# Side-chain changes in a minibinder against a bacterial tetratricopeptide repeat protein

The target is a bacterial tetratricopeptide repeat protein.

Target sequence: MNVDEHIQRARELLARNQPEMAESALSDAIDAAIAAEDIVLLTRARFALGELLFHQGRDAEAVPYLQAVVRTERVDGAVDVEVKASARMLRQIRGIEPRE

Starting binder sequence: MTLLEKDIEEAKRAIAEYRKDAEESEKLAKKATGDAKAKYLKLKAVYESIAKEFEILLKKYEKELAQ

Computed backbone of the complex, before any changes:
């Protein structure tokens, strides 16, 4: 199963209110991205996991993944959406911006 | 500096920073008890995992640079 398939499975599990299984699927997405040696796919998988943890209120666990996304910003813009969203979530965790 | 050279530099920086964060989490876990200790140990493991993932990418990038 490739990275995109793991992320899609996680989204389906979240839609079915199975967040623990979704978290496991996103960990599998990260493993798949490492095996593919693809920084863009890894960044997307890390973003998906960081976002899930953030929405669960698990801020301390989310920060390392969101920071990793911001640190892998690319000149080609391949992960700009993920970087922008991660930076905003980090500001919200730090109390700089209000949470929605 | 080329994109590859920039990616190598950033990977090295990230590895060092995540290893430092893992060490800080370990120090906090040693001082903590109960739920707080468990949270710090989990956080340490997360930092270590991310550092290892960057190490794998760094190795690939350094190979590409050397051809």
């Amino acid at each position: 199963m490739n990275v995109d398939e793991h992320i899609q499975r996680a989204r389906e599990l979240l839609a079915r209110n199975q967040p623990e299984m979704a978290e496991s699927a996103l960990s599998d997405a990260i493993d798949a991205a490492i095996a593919a040696e693809d920084i863009v796919l890894l960044t997307r998988a890390r973003f998906a996991l960081g976002e899930l943890l953030f929405h669960q209120g698990r801020d301390a666990e989310a920060v390392p993944y969101l920071q990793a996304v911001v640190r892998t910003e690319r000149v080609d813009g391949a992960v700009d959406v993920e970087v922008k969203a991660s930076a905003r979530m980090l500001r919200q965790i730090r109390g700089i911006e209000p949470r929605e | 500096m080329t994109l590859l050279e920039k990616d190598i530099e950033e990977a090295k920086r990230a590895i060092a920073e995540y290893r430092k964060d893992a060490e800080e989490s370990e120090k906090l876990a040693k001082k903590a008890t109960g739920d707080a200790k468990a949270k710090y140990l989990k956080l340490k493991a997360v930092y270590e995992s991310i550092a290892k993932e960057f190490e794998i990418l760094l190795k690939k990038y350094e190979k590409e640079l050397a051809q």

Every structure and outcome here is a computed prediction, with nothing measured in the lab.

## Round 1: Tyr47Trp

Tyr47, on the binder's second helix, rests against the target's Pro64. Were the binder to take on Tyr47Trp, the predicted result would be a loss of binding. The variant cannot be placed reliably on the target, so there are no new contacts to read. Perhaps the larger indole fits poorly beside the proline. The starting design remains the running best.

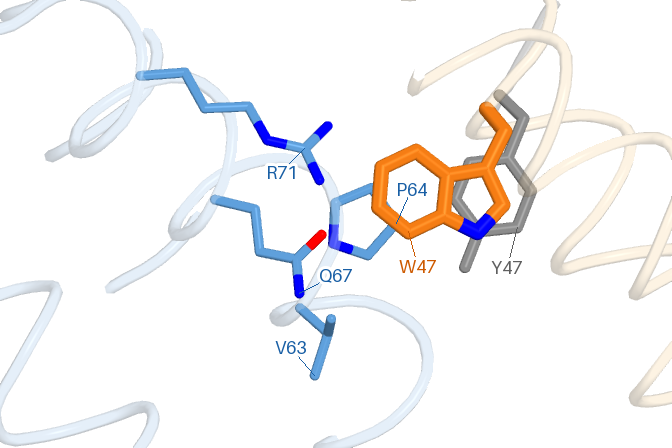
Tyr47Trp, with the old side chain in gray, the new one in orange, and target residues Val63, Pro64, Gln67 and Arg71 in blue. These views use one predicted model apiece and draw its polar contacts as dashes; the text follows the consensus of the predictions, so the two can differ.

## Round 2: Tyr18Leu

From the binder's first helix, Tyr18 lies against target Pro64, Ala68 and Arg71, hydrogen bonding to the arginine and to the backbone of the other two. Once Tyr18Leu is made, the modelled interaction is undermined, and the tyrosine stays. No dependable binding arrangement emerges, but a leucine side chain cannot make those hydrogen bonds, which is a likely cost.

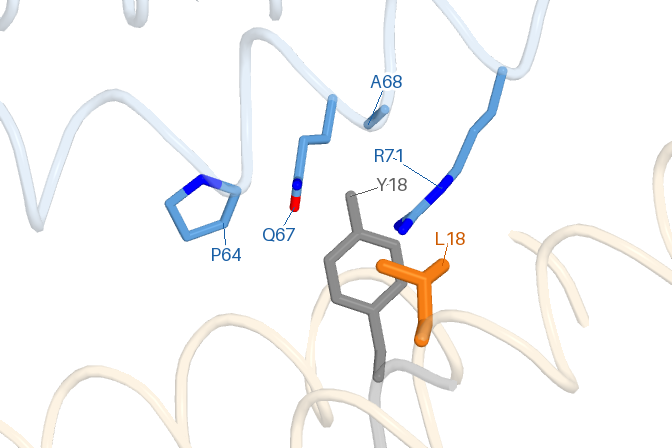
Tyr18Leu beside target Pro64, Gln67, Ala68 and Arg71.

## Round 3: Val46Leu

Val46, on the binder's second helix, touches target Pro64 and Tyr65. Val46Leu strengthens predicted binding and is carried forward. The leucine keeps both contacts and also reaches target Glu61. Its extra carbon probably lets it cover more of this patch while remaining nonpolar against the two rings.

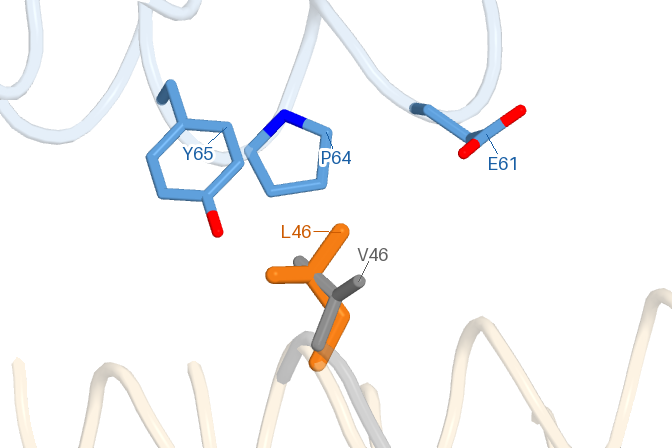
Val46Leu with target Glu61, Pro64 and Tyr65.

## Round 4: Leu57Arg

Farther along the second helix, binder Leu57 sits against target Glu37, Ile39 and Leu42. The affinity prediction for Leu57Arg is a steep decline from the running best, so the change is dropped. The variant's position on the target is uncertain. Although nearby acidic residues might seem to invite an arginine, the isoleucine and leucine probably need a hydrophobic partner.

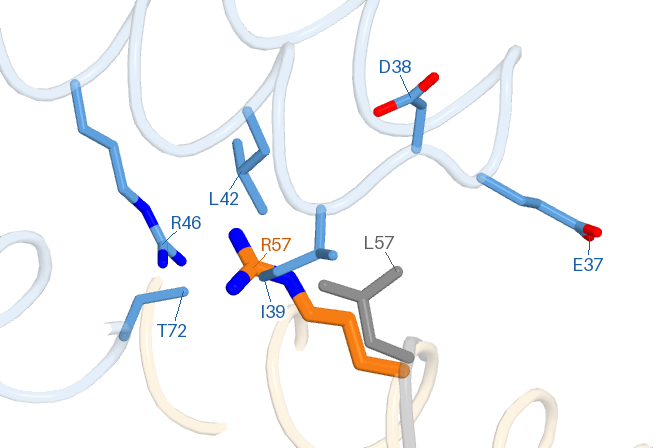
Leu57Arg laid onto the earlier design's pose, with target Glu37, Asp38, Ile39, Leu42, Arg46 and Thr72.

## Round 5: Leu57Phe

The same binder leucine, still against target Glu37, Ile39 and Leu42, now becomes phenylalanine. With Leu57Phe, the expected result is an improvement in binding, and the change joins Val46Leu in the running best. The ring retains those neighbours and adds target Asp38. Broader nonpolar coverage seems to outweigh the loss of a salt bridge elsewhere, between binder Asp7 and target Arg74.

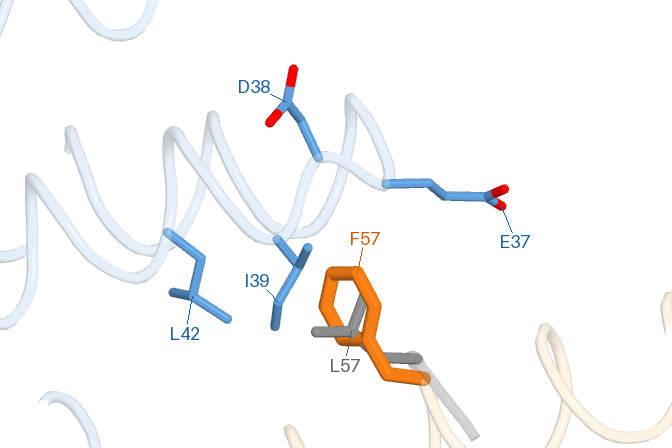
Leu57Phe among target Glu37, Asp38, Ile39 and Leu42.

## Round 6: Ile50Phe

Ile50, midway along the binder's second helix, meets target Pro64 and Tyr65. Once Ile50Phe is made, the computed interaction is badly undermined, so isoleucine is retained.

The ring actually extends the contacts to target Arg46 and Ala68. Binder Lys6 also meets target Val75, and binder Asp7 and Asp21 form salt bridges with target Arg74 and Arg71, respectively. However, binder Tyr18 loses its packing against target Pro64 and its hydrogen bonds to the target backbone. The added bulk may shift the binder enough to unseat that tyrosine.

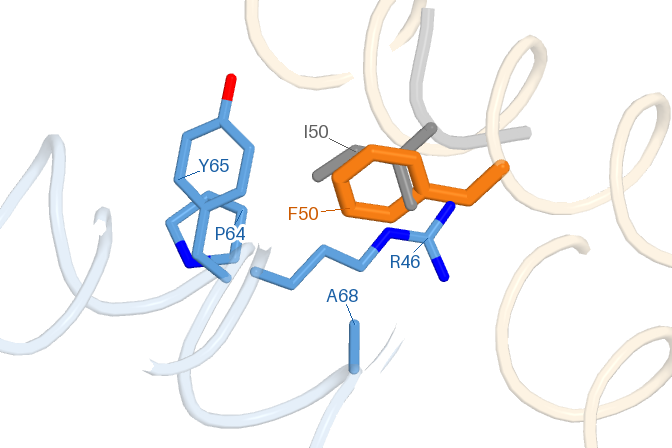
Ile50Phe with target Arg46, Pro64, Tyr65 and Ala68.

## Round 7: Phe54Leu

One helical turn onward, binder Phe54 lies against target Arg46 and Ala68. Phe54Leu greatly weakens predicted binding and is set aside. The leucine only grazes target Ile39, and binder Tyr18 loses both its packing and its hydrogen bond with target Pro64. New contacts from binder Lys6, Asp21 and Leu43 do not compensate. Leucine probably cannot fill the space the flat ring occupies.

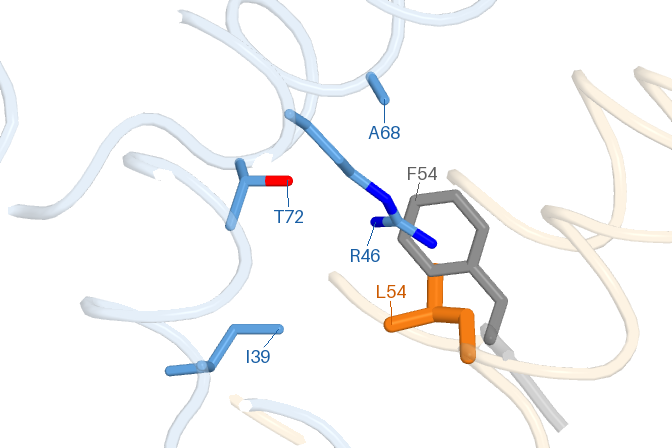
Phe54Leu near target Ile39, Arg46, Ala68 and Thr72.

## Round 8: Ser25Tyr

Ser25, on the binder's first helix, has no consistent contact with the target. For Ser25Tyr, the affinity prediction is a large improvement over the running best, and the change is kept alongside Val46Leu + Leu57Phe.

The tyrosine makes no lasting target contact either. Elsewhere, binder Ala14 now meets target Arg71, and binder Leu43 meets target Glu61. An indirect effect on how the helices sit is possible, but the contacts do not establish why the gain is so large.

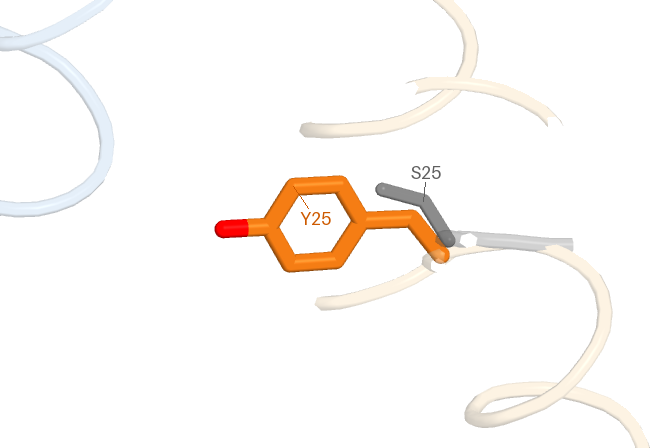
Ser25Tyr, with no target residue close enough to be drawn.

## Round 9: Leu3Lys

Near the binder's amino terminus, Leu3 touches target Val75. Were the binder to adopt Leu3Lys, we would expect essentially no change in binding. The lysine gives up the valine contact and brings its positive charge near target Arg74. That neither seems to matter suggests this end of the helix contributes little. The running best keeps Leu3.

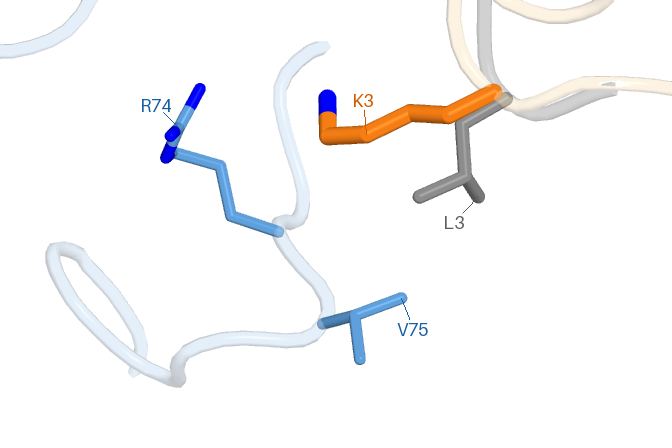
Leu3Lys beside target Arg74 and Val75.

## Round 10: Phe54Leu with Tyr25 present

In the running best, which now carries Tyr25, binder Phe54 rests on target Ala68. Once Phe54Leu is made in this setting, the predicted interaction is severely undermined, and the change is again discarded. Leucine merely brushes target Arg46. Binder Tyr18 gains contact with target Ala68, and binder Phe57 with target Ile34, but binder Ala14 leaves target Arg71. Tyr25 apparently does not relieve the need for the ring.

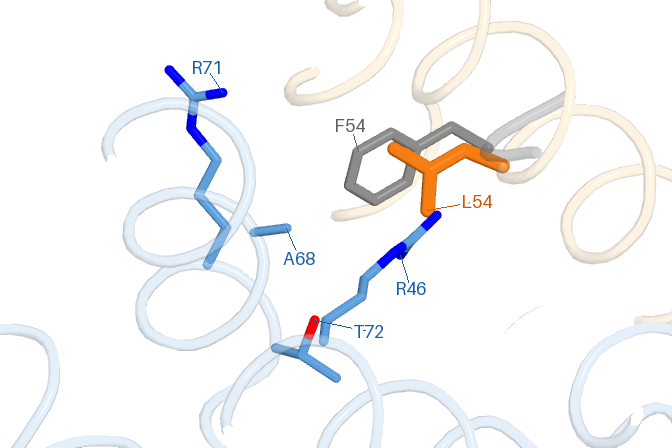
Phe54Leu with target Arg46, Ala68, Arg71 and Thr72.

## Round 11: Phe54Gly

This change removes the binder's Phe54 side chain from its place against target Ala68. Phe54Gly sharply weakens modelled binding and is not kept. Glycine makes no stable target contact. Binder Tyr18 settles against target Ala68 but loses its hold on Pro64, and binder Ala14 parts from target Arg71. An unfilled space is the likely problem, perhaps compounded by glycine's tendency to loosen a helix.

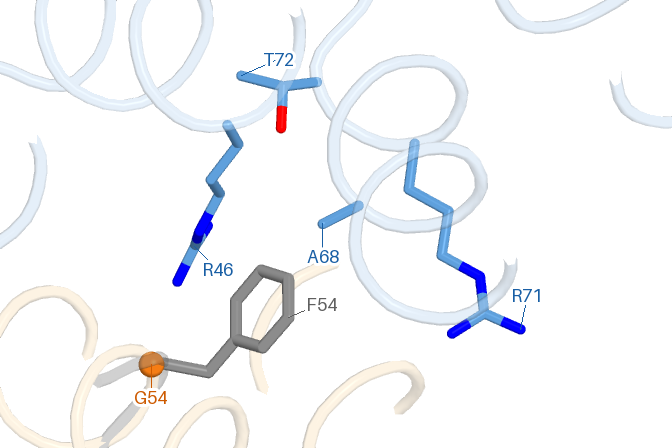
Phe54Gly near target Arg46, Ala68, Arg71 and Thr72.

## Round 12: Glu53Phe

Glu53, on the binder's second helix, lies against target Ile34 and forms a salt bridge with target Arg46. Predicted affinity with Glu53Phe falls far below the running best, so glutamate stays. The ring touches both target residues but cannot pair with the arginine's charge as a carboxylate does, and binder Ala14 loses target Arg71. The salt bridge appears to be worth more here than added nonpolar surface.

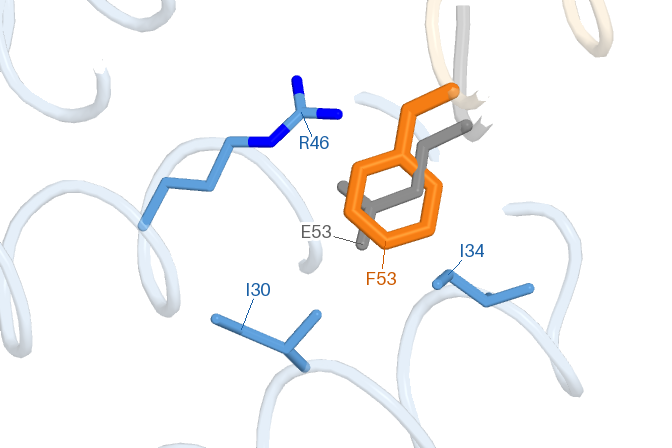
Glu53Phe with target Ile30, Ile34 and Arg46.

## Round 13: Phe57Pro

Binder Phe57 covers the target's loop residues Glu37 and Asp38 and its helical residues Ile39 and Leu42. Were the binder to take on Phe57Pro, the computed result would be a large loss of binding. Proline retains only Ile39, and binder Ala14 separates from target Arg71. Besides covering less surface, proline lacks a backbone amide hydrogen and may distort the helix. Phenylalanine stays.

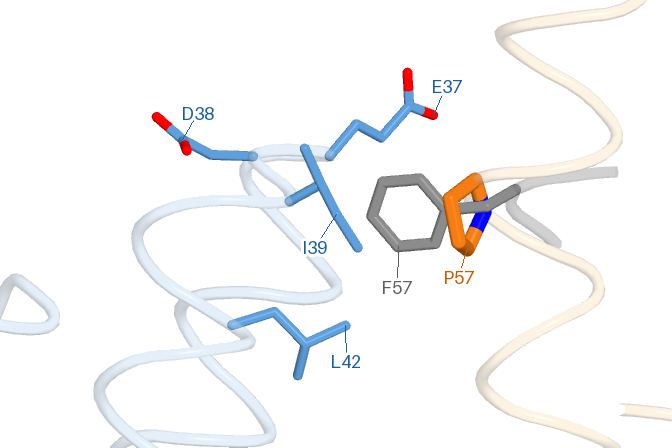
Phe57Pro beside target Glu37, Asp38, Ile39 and Leu42.

## Round 14: Phe57Asn

Asparagine next replaces the binder ring that spans target Glu37, Asp38, Ile39 and Leu42. Once Phe57Asn is made, the modelled interaction is greatly undermined, and the running best stands. Asparagine scarcely reaches Ile39, while binder Lys60 loses target Glu37 and binder Ala14 loses target Arg71. Taken together, the variants at position 57 point to a need for both bulk and hydrophobicity.

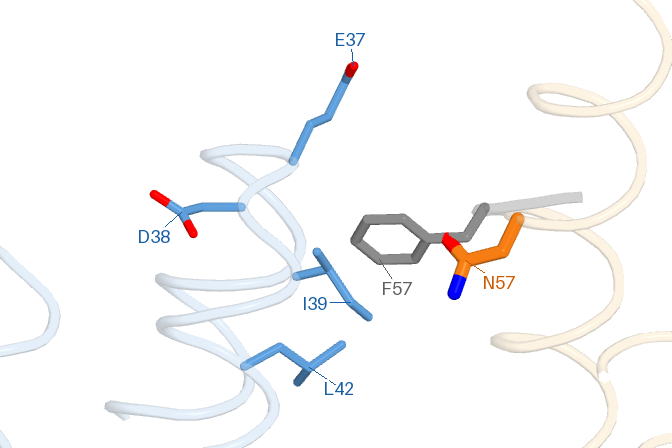
Phe57Asn with target Glu37, Asp38, Ile39 and Leu42.

## Round 15: Phe54Glu

Here an acidic side chain replaces binder Phe54 over target Ala68. Phe54Glu weakens predicted binding and is not carried forward. The glutamate forms a salt bridge with target Arg46, while binder Tyr18 trades its packing against target Pro64 for Ala68. The charge pair may partly offset the missing ring, which would explain a smaller loss than with leucine or glycine.

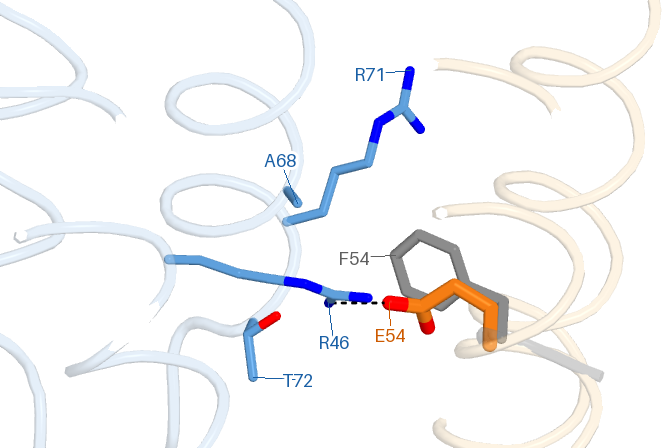
Phe54Glu among target Arg46, Ala68, Arg71 and Thr72.

## Round 16: Ile56Phe

Ile56, on the binder's second helix, makes only glancing contact with target Ile34. The affinity prediction for Ile56Phe shows no real departure from the running best, which keeps isoleucine. The ring does come to rest against target Glu37, but this position probably lies at the rim of the interface, where extra contact adds little.

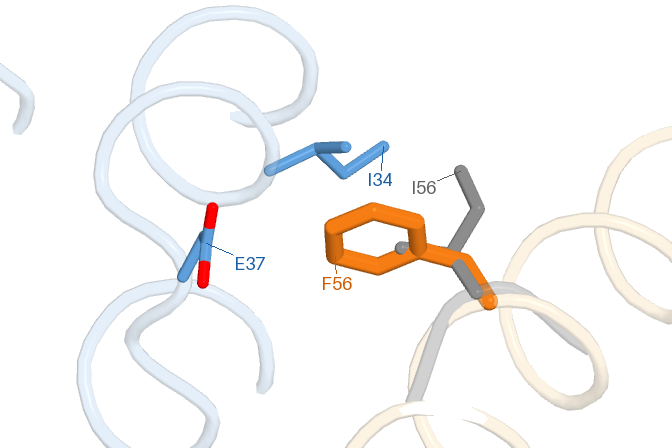
Ile56Phe near target Ile34 and Glu37.

## Round 17: Phe54Met

Methionine puts a flexible, nonpolar chain where binder Phe54 meets target Ala68. Were the binder to carry Phe54Met, the expected result would be a large loss of binding. The methionine lies against target Ile39 instead. Binder Tyr18 picks up target Ala68, and binder Ala14 loses target Arg71. Hydrophobicity alone seems insufficient, so the ring's shape and rigidity probably matter. Phe54 is retained.

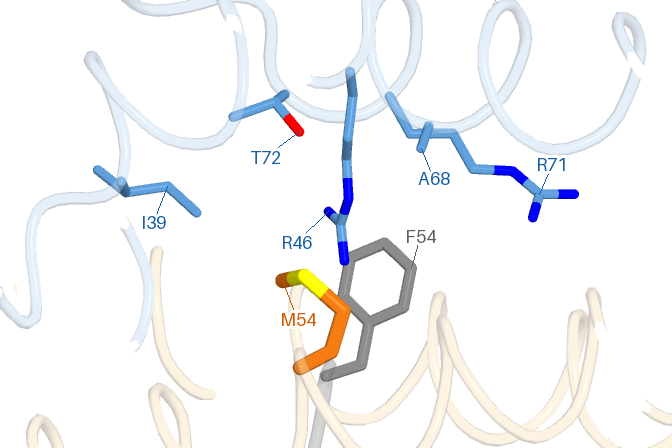
Phe54Met with target Ile39, Arg46, Ala68, Arg71 and Thr72.

## Round 18: Leu3Asn

Back on the first helix, binder Leu3, which touches target Val75, becomes asparagine. Once Leu3Asn is made, the predicted interaction is preserved much as in the running best, and leucine stays. Asparagine only skims the valine. As with lysine, the result suggests that this contact is dispensable.

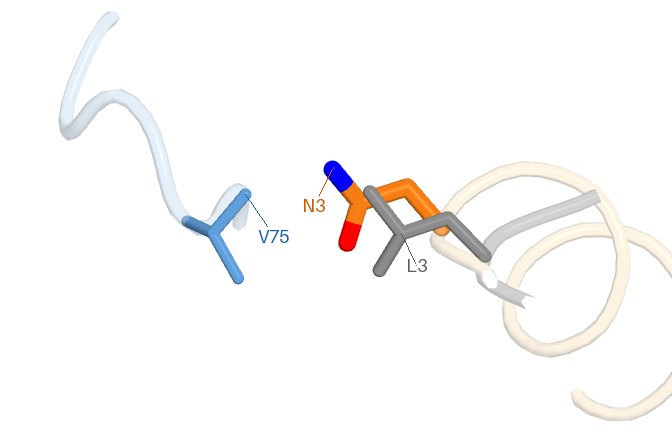
Leu3Asn beside target Val75.

## Round 19: Lys42Val

Lys42, early in the binder's second helix, forms a salt bridge with target Glu61 but also sits near the positive charge of target Arg58. Lys42Val leaves modelled binding about unchanged and is not adopted. Valine has no persistent target contact. Removing an attraction and a repulsion together may roughly cancel, or both may simply be weak.

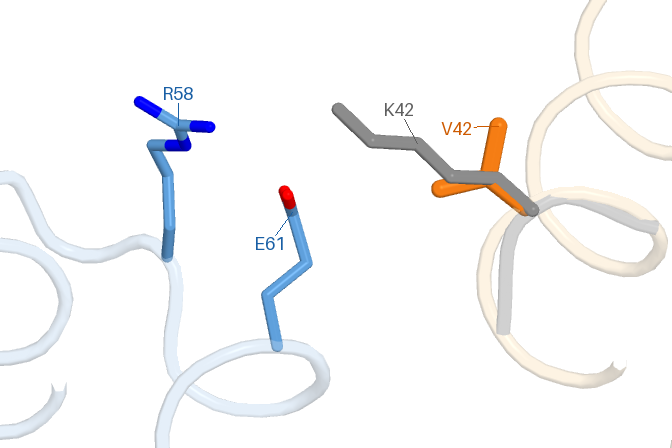
Lys42Val with target Arg58 and Glu61.

## The design with Ser25Tyr + Val46Leu + Leu57Phe

The best design overall carries Ser25Tyr + Val46Leu + Leu57Phe. It is predicted to bind far better than the starting design, and its interface is modelled with confidence.

Final binder sequence: MTLLEKDIEEAKRAIAEYRKDAEEYEKLAKKATGDAKAKYLKLKALYESIAKEFEIFLKKYEKELAQ

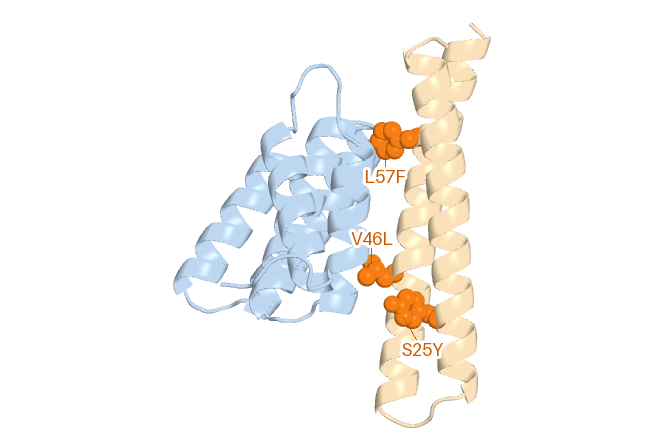
The whole final complex, with the target in pale blue, the binder in pale orange, and side chains that differ from the start as orange spheres.

## What this target wants from a binder

The predictions favor a closely fitted hydrophobic stripe along the binder's second helix. Leu46 and Ile50 cover target Pro64 and Tyr65, with binder Tyr47 also against the proline. Binder Phe54 sits over target Ala68, and binder Phe57 spans target Glu37, Asp38, Ile39 and Leu42. A modest increase in nonpolar size is favored at binder positions 46 and 57, whereas tryptophan at 47 and phenylalanine at 50 are not.

They also favor specific polar partners beside that stripe: binder Tyr18 hydrogen bonding to the target backbone at Pro64 and Ala68, and binder Glu53 pairing with target Arg46. Tyrosine at binder position 25 is strongly favored, though apparently indirectly. Binder positions 3, 42 and 56 tolerate the changes tried.

The predictions argue against replacing the binder's Phe54 ring, even with leucine or methionine, against arginine, asparagine or proline at position 57, and against trading the Glu53 salt bridge for a ring. Extra contacts are no guarantee of better predicted binding, particularly when they come at the expense of binder Tyr18's hold on the target backbone.